Client: An arginine on a loop of my target sits between the two chains of an antibody Fv. The target is an ANTAR domain-containing protein from Streptomyces.

Target sequence: MAEVVELRATNQQLGRAMASRAVIDQARGMVMALALCSSENAWDLLVGVSQHCNIKLRDVAAALVATTKGRTLPEPIRRELRRALRRFHAADRR

Starting design: VH: QITLKESGPTLVKPTQTLTLTCTFSGFSDDPLDTNDSWIRQPPGKALEWLALIAFGVIVVNNPSLKSRLTVTKDTSKNQVVLTMTNMDPVDTATYYCARADSSTKRVYWGQGTLVTVSS VL: DIQMTQSPSSLSTSVGDRVTITCRASQGIDKYLAWYQQKPGKAPKLLIYEASTLQSGVASRFSGSGSGTDFTFTISSLQPEDVATYFCQQHDDAPLTFGQGTKLEIK

Modelled complex:
Amino acid sequence: MAEVVELRATNQQLGRAMASRAVIDQARGMVMALALCSSENAWDLLVGVSQHCNIKLRDVAAALVATTKGRTLPEPIRRELRRALRRFHAADRR
Amino acid sequence: QITLKESGPTLVKPTQTLTLTCTFSGFSDDPLDTNDSWIRQPPGKALEWLALIAFGVIVVNNPSLKSRLTVTKDTSKNQVVLTMTNMDPVDTATYYCARADSSTKRVYWGQGTLVTVSS
Amino acid sequence: DIQMTQSPSSLSTSVGDRVTITCRASQGIDKYLAWYQQKPGKAPKLLIYEASTLQSGVASRFSGSGSGTDFTFTISSLQPEDVATYFCQQHDDAPLTFGQGTKLEIK
Repeated sequence: MAEVVELRATNQQLGRAMASRAVIDQARGMVMALALCSSENAWDLLVGVSQHCNIKLRDVAAALVATTKGRTLPEPIRRELRRALRRFHAADRR
Repeated sequence: QITLKESGPTLVKPTQTLTLTCTFSGFSDDPLDTNDSWIRQPPGKALEWLALIAFGVIVVNNPSLKSRLTVTKDTSKNQVVLTMTNMDPVDTATYYCARADSSTKRVYWGQGTLVTVSS
Repeated sequence: DIQMTQSPSSLSTSVGDRVTITCRASQGIDKYLAWYQQKPGKAPKLLIYEASTLQSGVASRFSGSGSGTDFTFTISSLQPEDVATYFCQQHDDAPLTFGQGTKLEIK
């Protein structure tokens, strides 16, 4: 009984980790399209937004993906994404 | 001063391609603020979502209609365009555009345009 | 696709009465349900989003509750101007789907 309970808990943690990767990869693709940037640039943009908002990367990504379902991008994520895109485009023009 | 207006033909023959334009006025220029959708309503029936475009670049189509739909945004004209191929009488409906605006936290709908598909 | 089932399909009641309309999703949609009002020949008007959040400018007699699969829309005291069709819409997953509507009339 104790071993089975522990295995179920570990399985749940693994399932959440895999789901987190899927939503982050989707958000990364959205940022690549939005900024016309590399996958590595999109990752750096998302991490920067997460850090500036003090919001987990998975939750930033989930908010982005939710826009494909008709939801709008909430503050402060929208503000920080706008700032990150402006910085990226300014640096890219150099 | 905020408006959405659908424009395009009101009568289409079977097999023809429908093109509808939604023109936005009075909204901010920031694409991060808005998601735009096309929705239709057959006479006396439920609303059916057709497609959306997020941030002016990311399009999601209703899978049941995916091969027939194209949605594009012309940011310079503040327009979103729906193209639907191979029209059939069952596609007779009122077509709406709608915008969800996160800066105002509101959803705005156009007045709708009735498109009739018949010989 | 997430199917939305509304009940009742029509309702006739008196001014001042409490009105209750239900919406059931074929799978869990968390709180991502909206309620719309549509009058004949007009575009839908958003009343409630995220199950219970009243859209700005909407009268306080309108309310919503629920999460998961079962949702309720309430008019606390029916007014003559509330004659319309009401429908729910889920925005948890694409394709976005609508209930078939509830036609509300005054006796």

What surrounds that arginine?

Consultant: That is target R71, numbering sequentially along each chain rather than by an antibody scheme. Its loop runs from G70 to L73, while the target's helices supply T67, T68, the basic K69, R78 and R82, and the nonpolar M30, L34, L64, L81 and L85. I mark binder residues VH or VL. All the structures and binding effects I describe are computed, so none should be taken as a laboratory measurement.

Client: What happens with VH D30->N, in CDR-H1?

Consultant: It comes out far behind in the prediction. VH D30 lies against target R82 and forms a salt bridge with it, whereas the variant has no reliable pose. Asparagine is similar in size but neutral, which suggests that the charge matters.

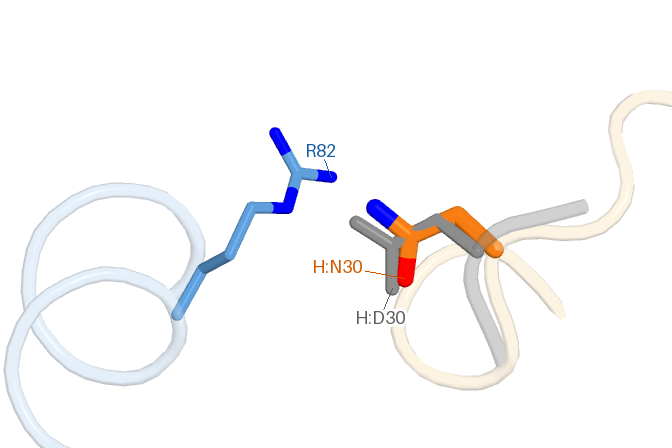
VH D30->N beside target R82, with the old side chain gray, the new one orange and the target's residues blue. Each close-up shows one of several predicted models, with close polar atoms joined by dashes; some don't hold up in repeat predictions, and the text doesn't count them.

Client: And VL L96->V, in CDR-L3?

Consultant: The modelled interaction is about the same. Leucine rests on target K69, and the shorter valine only grazes it, so that contact seems to contribute little. The starting sequence remains the working design.

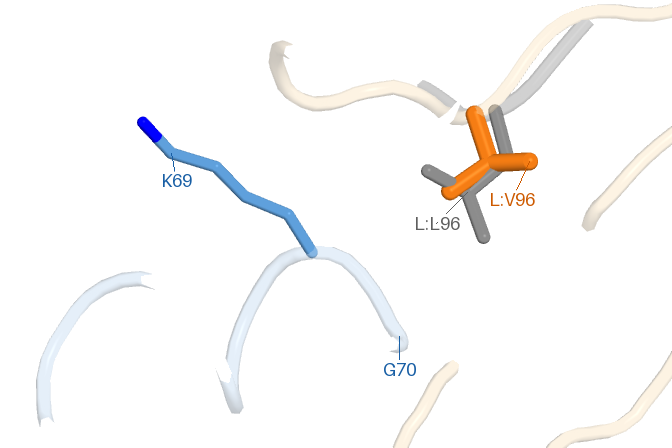
VL L96->V with target K69 and G70.

Client: How does VH A100->P fare in CDR-H3?

Consultant: It is a much poorer predicted binder. The alanine only brushes target G70 and T72, yet the proline variant cannot be placed with confidence. Proline restricts the backbone and removes an amide hydrogen, so it may distort the binder's loop.

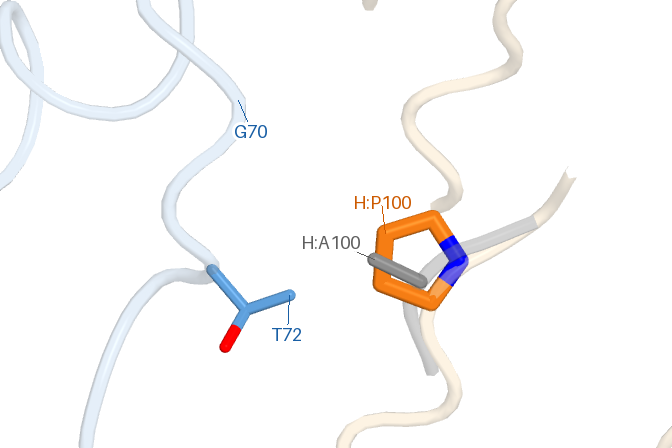
VH A100->P, laid onto the earlier design's pose, with target G70 and T72.

Client: What about VH D30->W?

Consultant: The modelled interaction gets weaker. Tryptophan lies against target R82 and L85 but cannot form the aspartate's salt bridge. Target R78 also loses its contact with VH L32 and its hydrogen bond to VH S102. VL D92 gains a salt bridge and a backbone hydrogen bond to target R71, apparently too little to compensate.

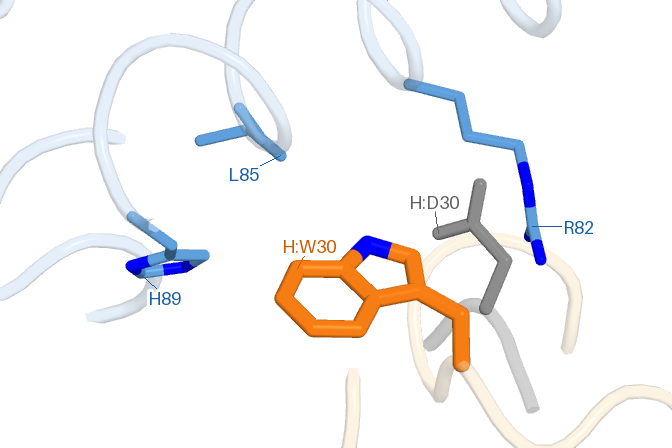
VH D30->W, with the old binder laid onto the new pose, near target R82, L85 and H89.

Client: This round pairs VH N35->D in CDR-H1 with VL Y32->D in CDR-L1. What is the result?

Consultant: The pair is expected to give a far weaker binder. VH N35 hydrogen-bonds to the backbone of target T67 and R71, and VL Y32 lies against that same arginine. No dependable pose emerges with the aspartates. Losing an amide donor or an aromatic surface could each hurt, but their effects cannot be separated here.

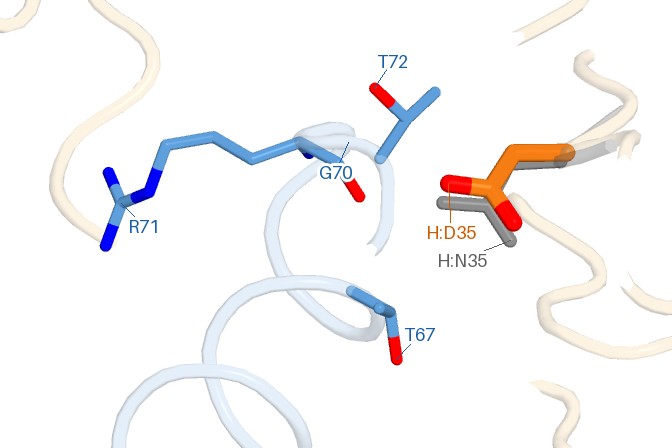
VH N35->D, laid onto the earlier design's pose, with target T67, G70, R71 and T72.

Client: What does VH D33->A do in CDR-H1?

Consultant: It comes out ahead in the prediction and becomes the working design. The aspartate forms salt bridges with target R78 and R82, while alanine simply rests against R78. VH D30 now bridges both arginines, and VH S102 gains a hydrogen bond to the backbone of target L73. Packing is lost between VH F55 and target M30, and between VL H91 and target R71. One well-placed acid may serve the arginine pair better than two close together.

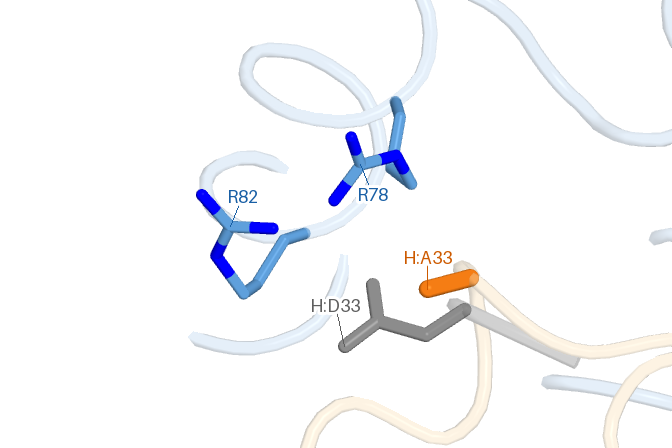
VH D33->A with target R78 and R82.

Client: From there, how does VH D30->L do?

Consultant: It falls far behind in the prediction. Leucine cannot replace the salt bridges to target R78 and R82, and the variant has no trustworthy pose. With VH D33 already gone, this edit probably leaves both arginines without an acidic partner.

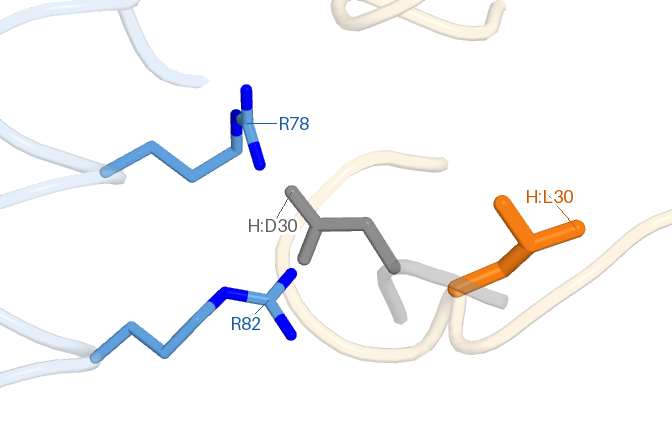
VH D30->L with target R78 and R82.

Client: And VH V57->F, in CDR-H2?

Consultant: That is a poorer predicted binder. Both side chains sit against target A33 and L34, so the ring finds no new partner, while VL L96 loses its contact with target K69. The extra bulk may nudge the Fv out of position.

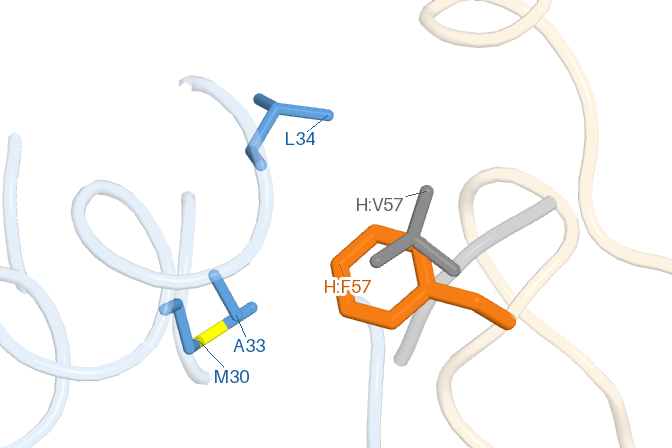
VH V57->F with target M30, A33 and L34.

Client: What comes of VH L32->F in CDR-H1 together with VH S103->R in CDR-H3?

Consultant: The modelled interaction weakens. Phenylalanine meets the same target residues as leucine: L34, R78, L81, R82 and L85. The new arginine lies against target R78, which the serine hardly reaches. VH F55 regains target M30, but VH S102 loses its hydrogen bond to target R78. Either crowding by the ring or repulsion between arginines could be responsible.

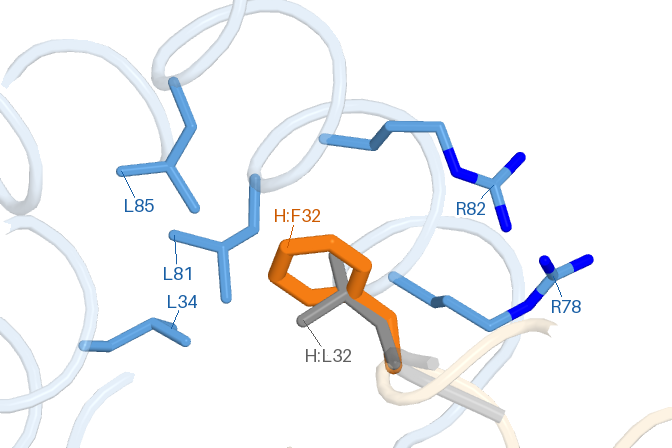
VH L32->F with target L34, R78, L81, R82 and L85.

Client: How about VH F55->L, in CDR-H2?

Consultant: It is expected to be a stronger binder, and the edit joins VH D33->A in the working design. Leucine keeps the contacts with target L34, T67 and L73 and gives up L64. The contacts alone do not explain the gain, though a smaller nonpolar side chain may settle more easily there.

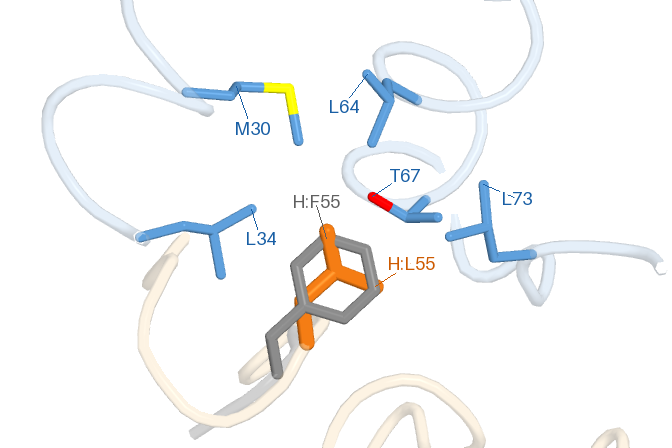
VH F55->L with target M30, L34, L64, T67 and L73.

Client: What about VL H91->N with VL A94->V, both in CDR-L3?

Consultant: Together they make a better predicted binder, and both are carried forward. VL N91 keeps the histidine's backbone hydrogen bond to target R71 and adds packing against that arginine. VL V94, like the alanine, only skims target T68 and K69. A closer fit around target R71 is a plausible reason, but neither edit is tested alone.

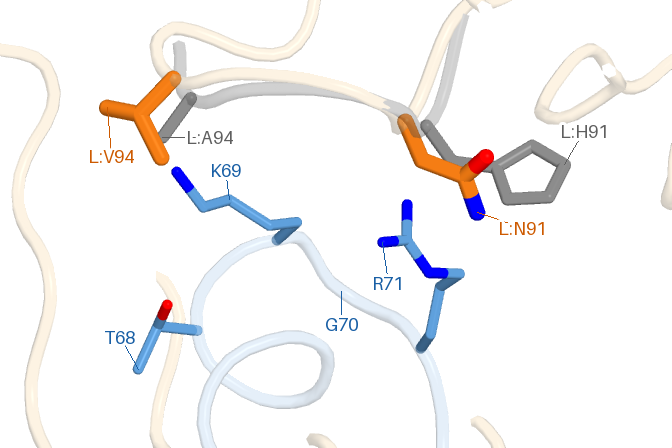
VL H91->N and VL A94->V with target T68, K69, G70 and R71.

Client: Where does VH S103->Y land?

Consultant: About level in the prediction, so the working design keeps serine. Where serine scarcely meets target R78, tyrosine lies against it and hydrogen-bonds to both R78 and R82. Meanwhile VH A33 loses its contact with target R78. That loss, or the cost of taking polar groups out of water, may cancel the new bonds.

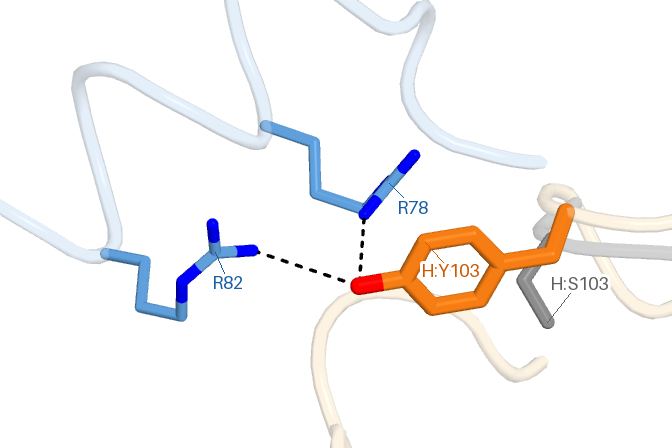
VH S103->Y with target R78 and R82.

Client: This round combines VH A54->P and VH I58->V in CDR-H2. How does it go?

Consultant: It comes out behind in the prediction. Proline keeps the alanine's contact with target T67 and adds T68, but valine nearly loses the isoleucine's hold on target M30. VH L52 shifts from target T68 to K69 and G70, VH L32 picks up target L34, and VL N91 stops packing against target R71. This looks like a less favorable seating of the Fv, which either edit could cause.

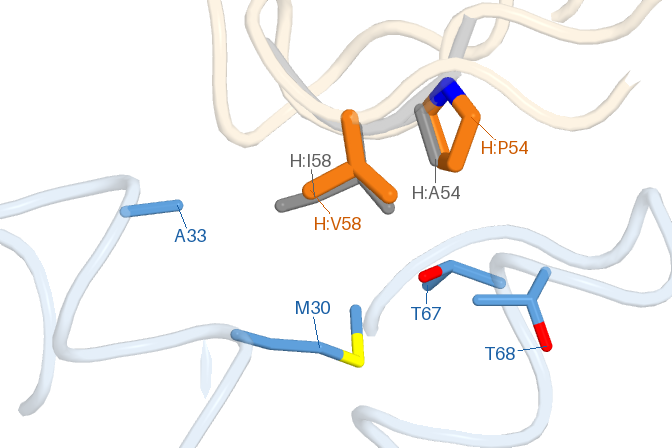
VH A54->P and VH I58->V with target M30, A33, T67 and T68.

Client: And VH L32->Q?

Consultant: It is expected to be a weaker binder. Leucine contacts target R78, L81, R82 and L85, while glutamine keeps only the two leucines. VH D29 and VH D30 gain contacts with target R82, as does VL V94 with target K69. However, the working design's salt bridge from VL D93 to target K69 goes, along with VL N91's packing against target R71. A polar amide probably suits this patch of leucines and arginine stems poorly.

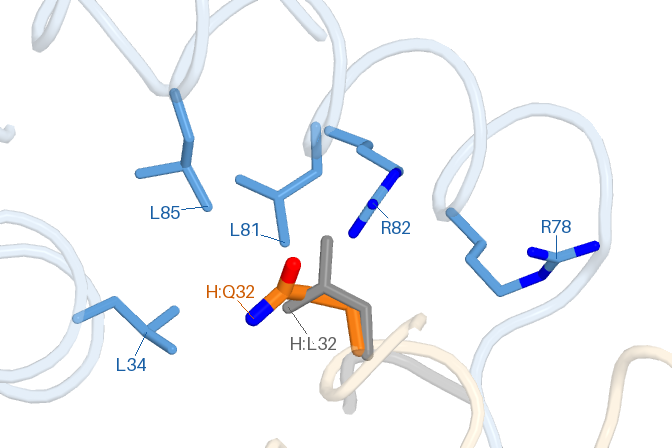
VH L32->Q with target L34, R78, L81, R82 and L85.

Client: What happens with VH A54->Y?

Consultant: The modelled interaction gets much weaker. The alanine's methyl group sits directly against target T67, and with tyrosine no convincing pose is found. There is probably no room for a large ring.

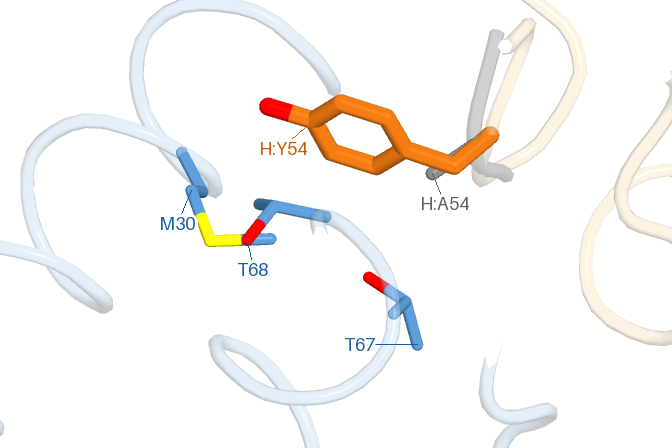
VH A54->Y with target M30, T67 and T68.

Client: How do VH L52->N and VH I58->T fare together in CDR-H2?

Consultant: They give a poorer predicted binder. Leucine rests on target T68, whereas asparagine only brushes the stretch from T67 to G70. Threonine preserves the contact with target M30. VH L32 gains target L34, but VL D93 loses its salt bridge to target K69. Both edits reduce nonpolar surface, which may be the cost.

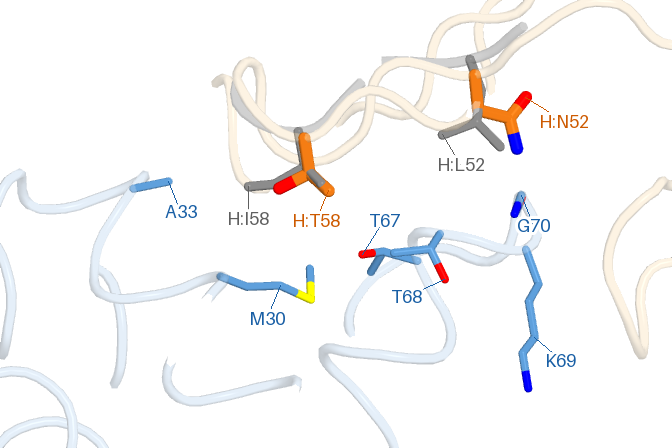
VH L52->N and VH I58->T with target M30, A33 and T67 to G70.

Client: What about VH D30->G with VL Y32->M?

Consultant: That pair comes out behind in the prediction. Glycine gives up the salt bridges to target R78 and R82 and makes no lasting contact. Methionine still lies against target R71, as tyrosine does, while the bridge from VL D93 to target K69 disappears. Loss of the acid would fit the other edits at VH D30, though methionine may contribute too.

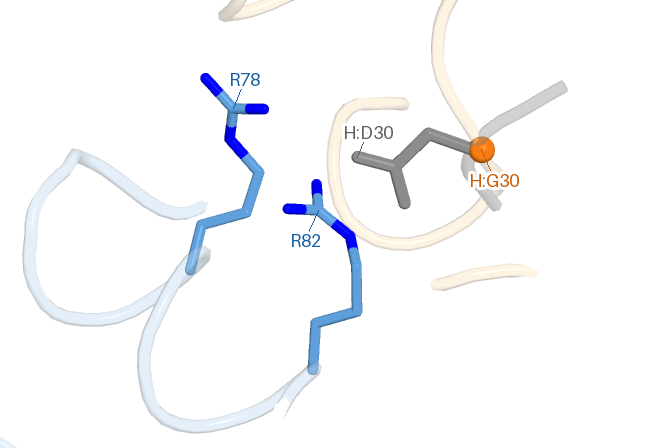
VH D30->G with target R78 and R82.

Client: And VH L32->W?

Consultant: The modelled interaction gets weaker. Tryptophan keeps the leucine's contacts with target R78 and L85 but loses L81 and R82. It may be too large to nestle among them, so shape appears to matter as well as nonpolar character.

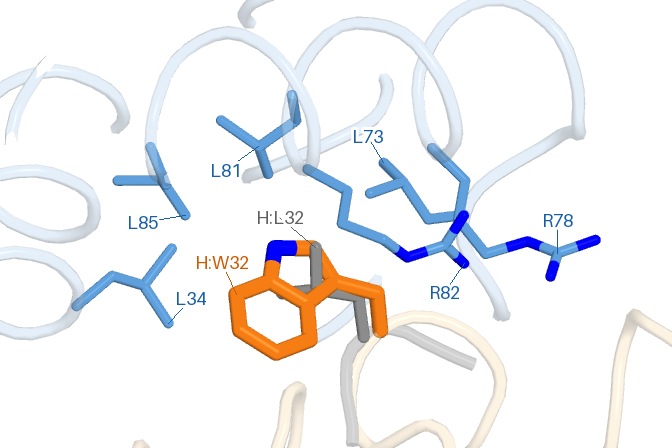
VH L32->W with target L34, L73, R78, L81, R82 and L85.

Client: Which design ranks best overall?

Consultant: The one carrying VH D33->A, VH F55->L, VL H91->N and VL A94->V. It is a far better predicted binder than the start, and its interface is modelled with confidence.

Its sequence is: VH: QITLKESGPTLVKPTQTLTLTCTFSGFSDDPLATNDSWIRQPPGKALEWLALIALGVIVVNNPSLKSRLTVTKDTSKNQVVLTMTNMDPVDTATYYCARADSSTKRVYWGQGTLVTVSS VL: DIQMTQSPSSLSTSVGDRVTITCRASQGIDKYLAWYQQKPGKAPKLLIYEASTLQSGVASRFSGSGSGTDFTFTISSLQPEDVATYFCQQNDDVPLTFGQGTKLEIK

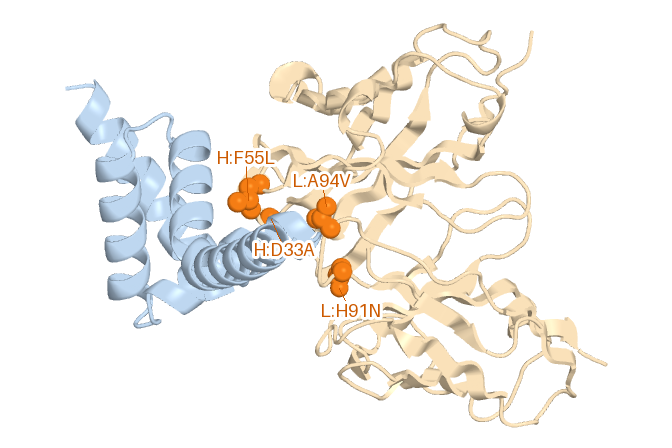
The whole final complex, with the target pale blue, the binder pale orange and the side chains that differ from the start as orange spheres.

Client: So what does this target want from a binder?

Consultant: At target R78 and R82, the predictions favor an acid at VH D30, a small neutral neighbor at VH A33, and a hydroxyl at VH S102 to bond with R78. They prefer a medium-sized nonpolar side chain at VH L32, against those arginines and target L81 and L85.

Across target M30, L34, T67, T68 and L73, they favor aliphatic residues in CDR-H2: VH L52, A54, L55, V57, I58 and V60. Around target R71, the best design has the amide of VH N35 bonding to the target's backbone, with VL Y32 and VL N91 against the arginine, while VL D93 pairs with target K69. Support for these individual positions is thinner where they change only in pairs or not at all.

The predictions argue against removing the charge at VH D30, putting a polar or very bulky residue at VH L32, placing aromatic rings at VH positions 54, 55 or 57, and introducing proline at VH A100. Extra contacts alone do not ensure a better predicted binder.